Scientist: This site has a conspicuous tyrosine on a helix, near a hydrophobic strand. The target is a cobalamin-dependent protein from Streptomyces: MKILLSGTASDSHTWNLVYLGLFLEERGHDIVALGPCVSPRLLTAACRRHAPDAVVLSSVNGHGYRDALAAVRALRAEPGLGALPVAVGGKLGTA

The starting design is a 92-residue minibinder: SPKPLKLKITRVDRDEDVNVLRIEIEDENGDDWPPFVIEYSREPGGPPKFLVILKADDITEEEAKEQIRKVLEENGIDAEGAEIIVLLIPEN

A model of the two together, with the target as the first chain:
Amino acid sequence: MKILLSGTASDSHTWNLVYLGLFLEERGHDIVALGPCVSPRLLTAACRRHAPDAVVLSSVNGHGYRDALAAVRALRAEPGLGALPVAVGGKLGTA
Amino acid sequence: SPKPLKLKITRVDRDEDVNVLRIEIEDENGDDWPPFVIEYSREPGGPPKFLVILKADDITEEEAKEQIRKVLEENGIDAEGAEIIVLLIPEN
């Protein structure tokens, strides 16, 4: 699949993105890597430009779900992008 | 032969404003690396969609999809007719 891989708006970490990108490429996926600190506006613009099959967001700073909701809200509002599947992951921390 | 995935759902939250279902899945043997959050998107007239990222070796994408569907249904999450996309990454 063509996967757009991105960090979240408030997260500057990059090691998680490099890790995921390498393994997903090893599985034969085509990765469009956006790097860290990606706003919902930049994410939607990249999705329009690259036309991915799926979006993978990764965050390790503890705010990943909130940032992902903002990103998903923007994608759902953009014509032609509303059906893109999105996953959010990383070490989210649990009790 | 392939070992069955030992998955359990540890968290389910729904956000109605963006039609998102947050599902956390982890390996029953520990919390090494929980599966990524599954996003469920329901469009008018469309089937639900799940995107799942798993650490697993010795399993095909199709085998993993069937096991994920079973786990979702066993936990009361309607996955009938759902599009399930699995992204596998190696355990080591």

Colleague: Keep in mind that every structure and outcome here is a computed prediction, untested by experiment. Each mutant changes the binder and is compared with the baseline, the best design so far. Only an improvement is carried forward.

Scientist: With E43→K, K55→E, L88→I and I89→V, would you expect a stronger or weaker binder?

Colleague: Much weaker, by prediction. Originally, binder E43 rests on target A83, binder K55 grazes target Y19, and binder L88 and I89 cover the target helix bearing F23, L24 and R27. The mutant cannot be placed reliably, and no single change can be blamed.

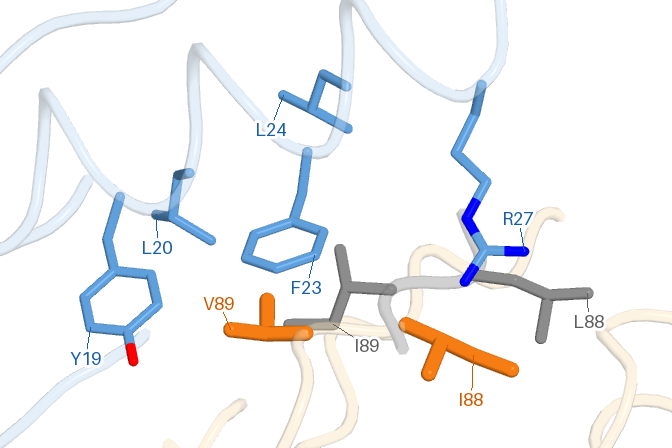
I89→V and L88→I near target F23, L24 and R27, with old side chains gray, new ones orange and target residues blue. These views use one predicted model apiece and draw its polar contacts as dashes; the description keeps to bonds found in a majority of the models.

Scientist: Does the mutant with F36→G and K49→R lose predicted affinity?

Colleague: Yes. The arginine keeps lysine's hydrogen bond to the target's A83 backbone and adds packing on its P85. But glycine has nothing to replace the ring against target V88, plausibly the greater cost.

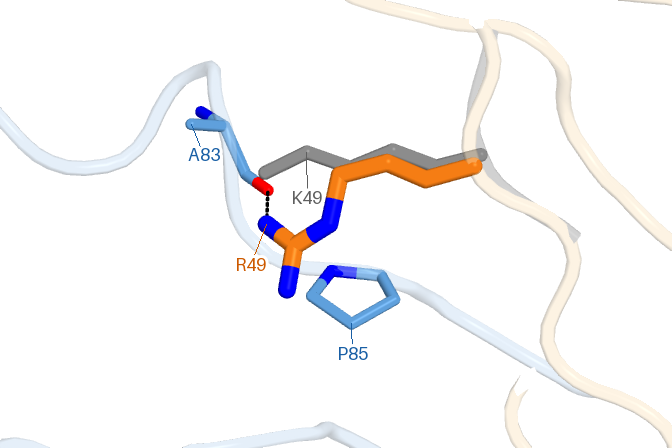
K49→R beside target A83 and P85.

Scientist: Do V20→M, P35→W, E39→H and I89→L improve modelled binding?

Colleague: Yes, and they become the baseline. The longer methionine reaches target Y65. Histidine trades a salt bridge with target R76 for a hydrogen bond, and also bonds to the target backbone at L84 and V86. Leucine shifts from target F23 to L20, while tryptophan finds no steady partner. The credit may be shared.

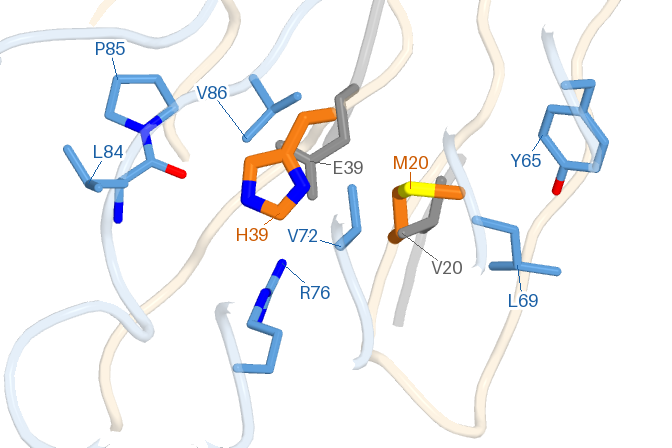
E39→H and V20→M with target Y65, L69, R76 and V86.

Scientist: Would you predict stronger or weaker binding with V18→I and I38→V?

Colleague: Neither; it is comparable, so the baseline stays. Binder position 18 shifts its packing from target V72 and R73 to R73 and R76, while the shortened side chain at 38 lets go of target V88.

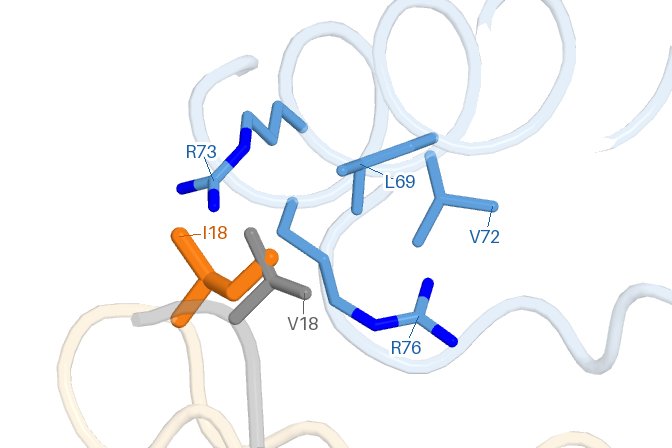
V18→I beside target V72, R73 and R76.

Scientist: Do D15→M, R22→F and L51→W cost affinity?

Colleague: Yes, the predicted loss is large. Methionine packs against target L69, but phenylalanine cannot make arginine's hydrogen bond to the target's G93 backbone. Tryptophan leaves target P85 and V86 for V56, and the binder's fifth strand loses target M1 and I3. That bulky ring may fit poorly against the target strand.

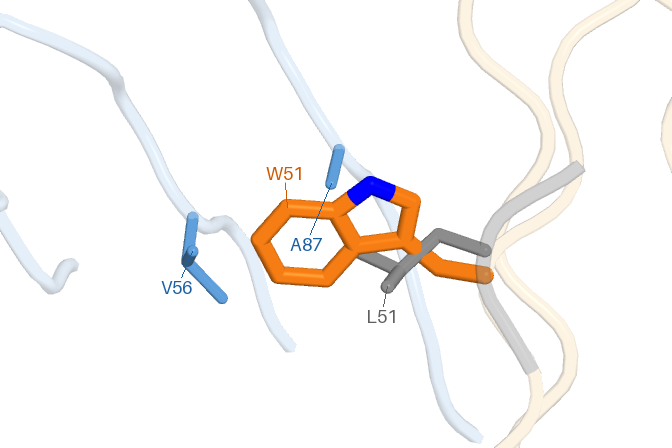
L51→W with target V56 and A87, the old binder laid onto the new pose.

Scientist: Do F36→A, L88→I and L89→K improve binding?

Colleague: No, predicted binding is far worse, with no dependable arrangement of the complex. In the baseline, binder F36 covers target V88, and binder L89 meets target L20 and L24. Shrinking one hydrophobic side chain and charging another could undermine both patches.

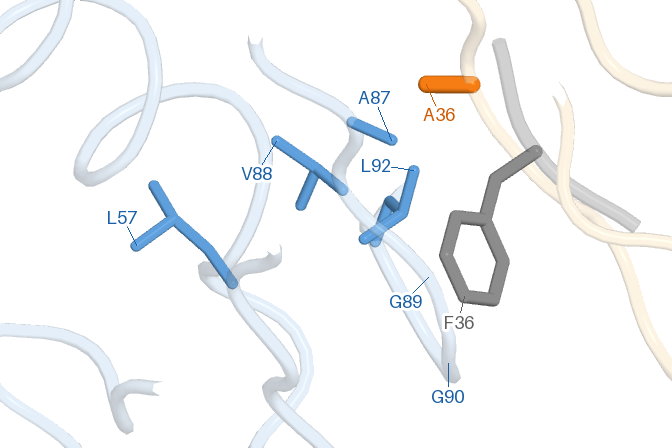
F36→A near target V88, G90 and L92.

Scientist: Stronger or weaker with H39→M and I85→F?

Colleague: Predicted to be comparable, so neither is kept. Methionine gives up all of histidine's steady contacts. Phenylalanine retains target M1 and adds P85, and binder K49 bonds to the target's A83 backbone. Those gains may compensate, or histidine's contacts may be dispensable.

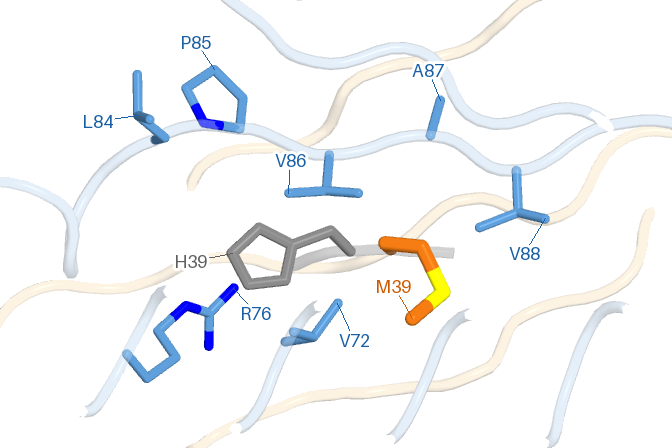
H39→M beside target R76, L84, P85 and V86.

Scientist: Does the mutant with F36→Q, S41→A, E61→K and P90→I lose affinity?

Colleague: Yes, computed affinity falls. Glutamine lies against target L92 instead of V88, and isoleucine loses proline's packing on target F23. The replaced serine and glutamate only brush the target, so I suspect the lost hydrophobic contacts.

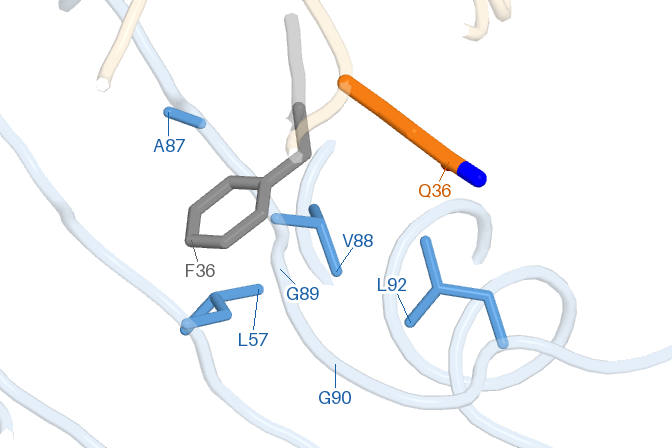
F36→Q with target V88, G90 and L92.

Scientist: Do N19→L, H39→F and V71→L improve predicted binding?

Colleague: Yes, and this is the new baseline. Phenylalanine drops histidine's hydrogen bonds to target R76 and L84, but settles among target A68, V72, V86, A87 and V88, a nonpolar surface suited to a ring. Binder W35 also gains backbone pairing with target G90. Neither leucine steadily touches the target, though either might help indirectly.

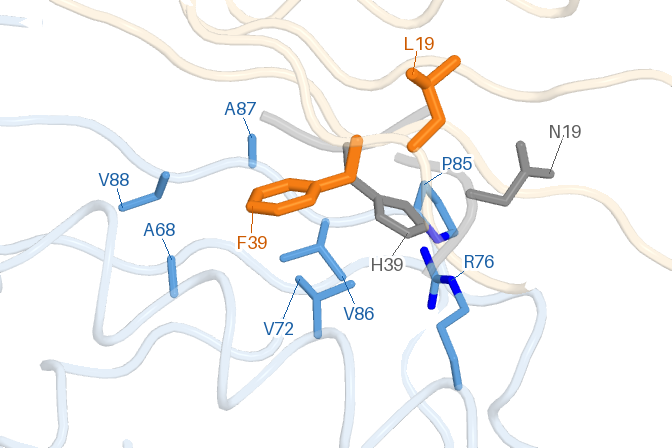
H39→F and N19→L with target A68, V72, R76 and V88.

Scientist: Would F39→T with S41→Y give a stronger or weaker binder?

Colleague: Neither, in the predictions, and the baseline holds. Threonine covers less surface but keeps target V72 and V86, hydrogen bonding to the latter's backbone. Tyrosine lies against target G82 and A83 without serine's hydrogen bond. A ring at binder position 39 seems optional.

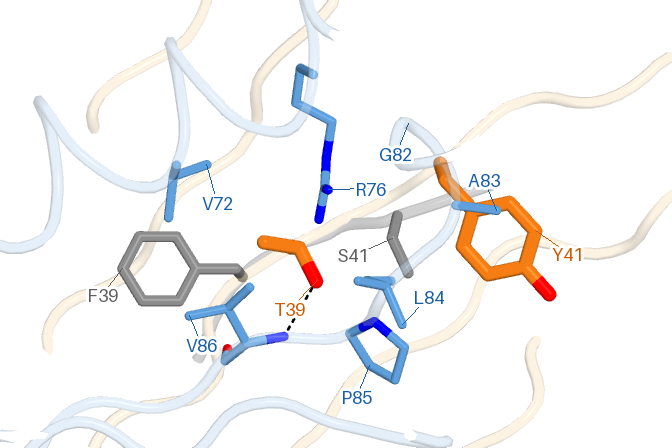
F39→T and S41→Y with target V72, G82, A83 and V86.

Scientist: Is affinity lost with R11→P, D32→V and F39→H?

Colleague: Yes, predicted affinity drops sharply. Binder positions 11 and 13 both lose target Y65, histidine only skims target R76, and valine makes no lasting contact. Proline lacks a backbone NH and may distort the binder's first strand, though its effect isn't isolated.

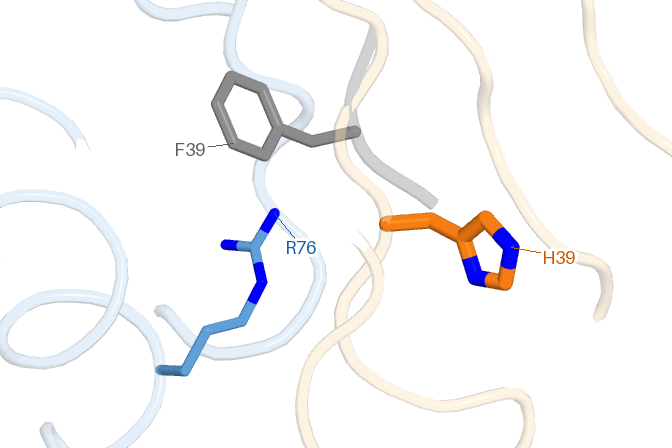
F39→H near target R76, the old binder laid onto the new pose.

Scientist: Do I53→L and L88→D improve binding?

Colleague: No, modelled binding is worse. Leucine adds target V88 to its packing, and aspartate forms a salt bridge with target R27, so the local contacts don't explain it. Losses elsewhere might: binder W35 unpairs from target G90, and binder L87 leaves target L24.

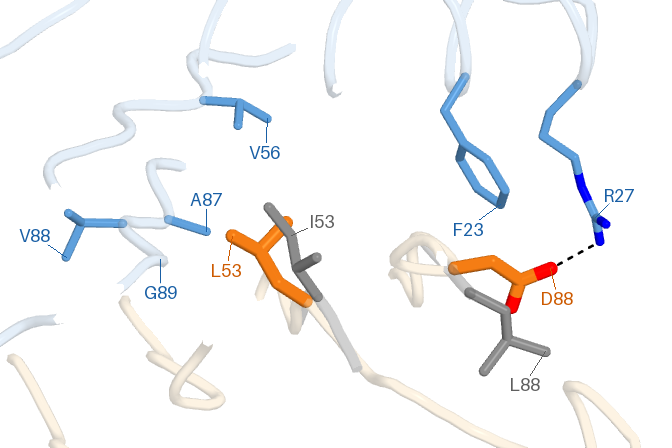
I53→L and L88→D with target F23, R27, V56 and V88.

Scientist: If M20→E, R22→K, F39→L and L87→Y were made, would you call the result stronger or weaker?

Colleague: Far weaker, as computed, and the binder shifts on the target. Glutamate abandons target Y65, A68 and L69 for a salt bridge with R76, and lysine loses arginine's bonds to the target backbone at G93 and T94. Leucine meets only target P85. Tyrosine gains target F23 and R27 and a hydrogen bond to H29, which apparently cannot offset the losses around Y65.

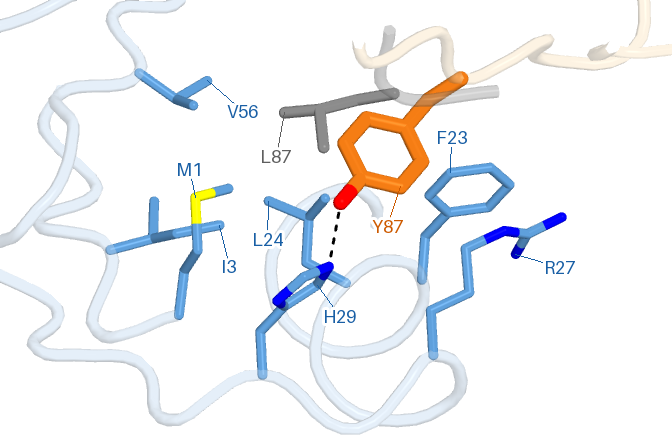
L87→Y with target F23, L24, R27 and H29.

Scientist: Does the mutant with D13→I, E43→I and L87→E lose affinity?

Colleague: Yes, a great deal in the predictions. Binder position 13 loses its hydrogen bond to target Y65 along with its packing, while 43 stays on target A83 and adds G82. Glutamate bonds to target H29 but leaves I3 and puts a charge against nonpolar L24. Either that charge or the lost hold on Y65 could be costly.

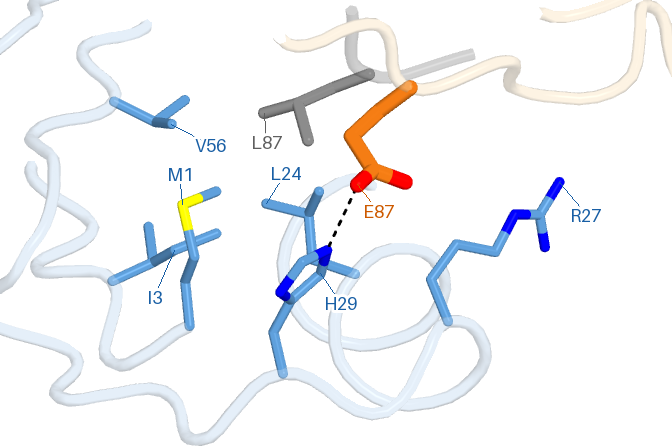
L87→E with target I3, L24 and H29.

Scientist: Do L51→I, K55→I and I85→A improve binding?

Colleague: No, computed binding is worse. Binder position 51 keeps its partners, but 55 loses its faint touch on target Y19, and alanine hardly reaches target M1. Thinner packing there may contribute, as may the lost bond from binder Y40's backbone to target R76.

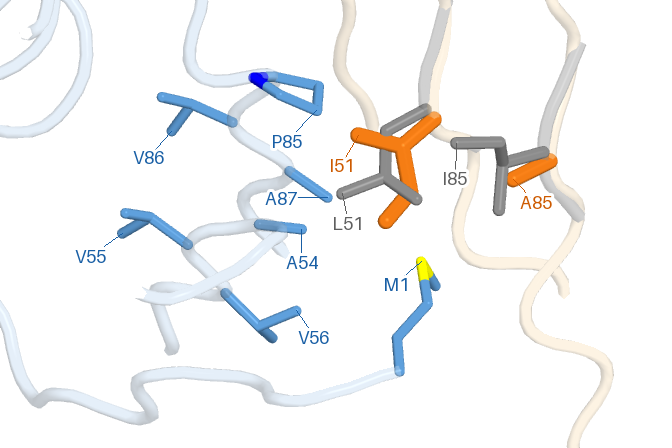
L51→I and I85→A with target M1, P85, V86 and A87.

Scientist: Would you expect W33→I with F39→Y to bind more strongly or more weakly?

Colleague: Neither; the prediction is about level, so the baseline stays. Binder W33 has only a glancing contact with target G90 to lose. Tyrosine keeps the backbone pairing with target V86, and gives up packing on A68, A87 and V88 while gaining L84, P85 and a hydrogen bond to R76. It looks like an even trade.

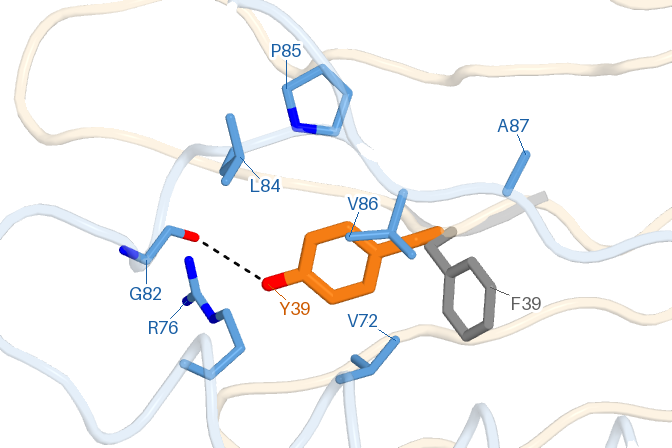
F39→Y with target V72, R76, L84, P85 and V86.

Scientist: Is affinity lost with M20→V, R22→I, I38→L and F39→A?

Colleague: Yes, modelled affinity falls. Valine keeps target Y65 but not A68 or L69, and isoleucine cannot make arginine's bonds to the target loop at G93 and T94. Alanine retains packing only on target V86 and A87, and leucine has no steady partner. Together, the shorter side chains probably leave the target helix less well covered.

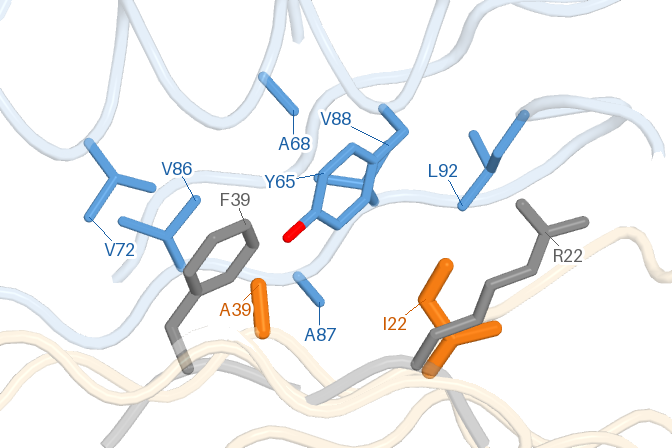
F39→A and R22→I with target Y65, V72, V86 and A87.

Scientist: Do P4→E and F39→H improve predicted binding?

Colleague: Yes, and both join the baseline. Histidine lies against target V72, R76 and V86 and preserves the backbone pairing, while glutamate makes no steady contact. A polar ring may suit this border between nonpolar surface and an arginine. But the reverse change is also part of an improved mutant, so the contacts don't settle the cause; binder E4 might act indirectly.

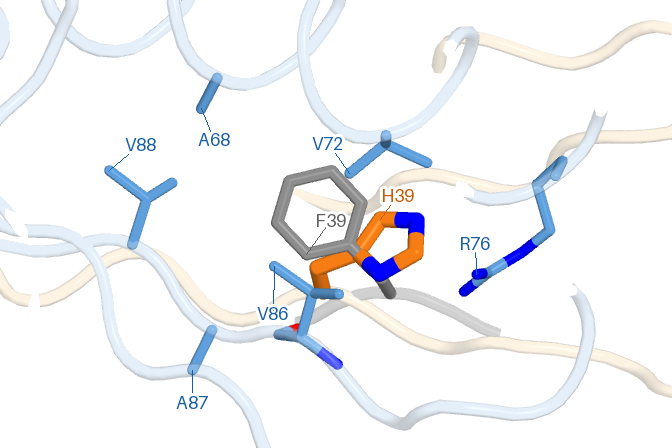
F39→H with target V72, R76, V86 and V88.

Scientist: Stronger or weaker with M20→F, V37→Y and L88→T?

Colleague: Weaker, by prediction. Tyrosine and threonine preserve their predecessors' contacts. Phenylalanine adds target V72, but its backbone no longer bonds to Y65. Nearby, binder D13, V18 and R22 lose packing on target L69, R73 and Y65 respectively, so the new rings may crowd their neighbors.

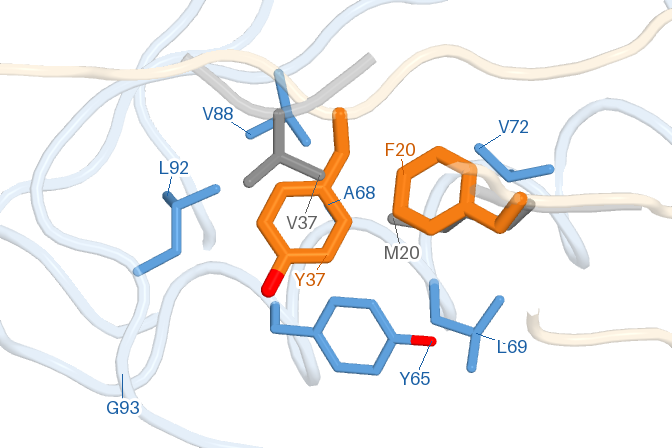
M20→F and V37→Y with target Y65, L69, V72, V88 and L92.

Scientist: Which design comes out best overall?

Colleague: The one carrying P4→E, N19→L, V20→M, P35→W, E39→H, V71→L and I89→L. It is predicted to bind far better than the start, with a confidently modelled interface: SPKELKLKITRVDRDEDVLMLRIEIEDENGDDWPWFVIHYSREPGGPPKFLVILKADDITEEEAKEQIRKLLEENGIDAEGAEIIVLLLPEN

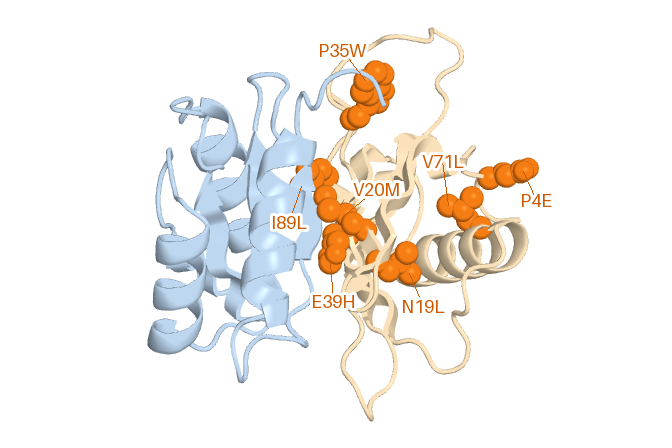
The whole final complex, with the target pale blue, the binder pale orange and the side chains that differ from the start as orange spheres.

Scientist: So what does this target want from a binder?

Colleague: The predictions favor backbone pairing from binder positions 35, 37 and 39 to target G90, V88 and V86, together with a cluster around target Y65. That cluster uses binder R11, a flexible methionine at 20, and hydrogen-bonding D13 and R22. They also favor keeping binder F36, and medium-sized hydrophobic side chains at 51, 53, 85, 87 and 89. Binder position 39 is tolerant: the best design has histidine, but phenylalanine, tyrosine, threonine and methionine all appear in mutants that hold their ground.

Since the changes come in groups, the warnings are inferences. The predictions disfavor charges at binder positions 20, 87 and 89, proline in the first strand, bulky rings at 20 or 51, and anything that strips the contacts from target Y65.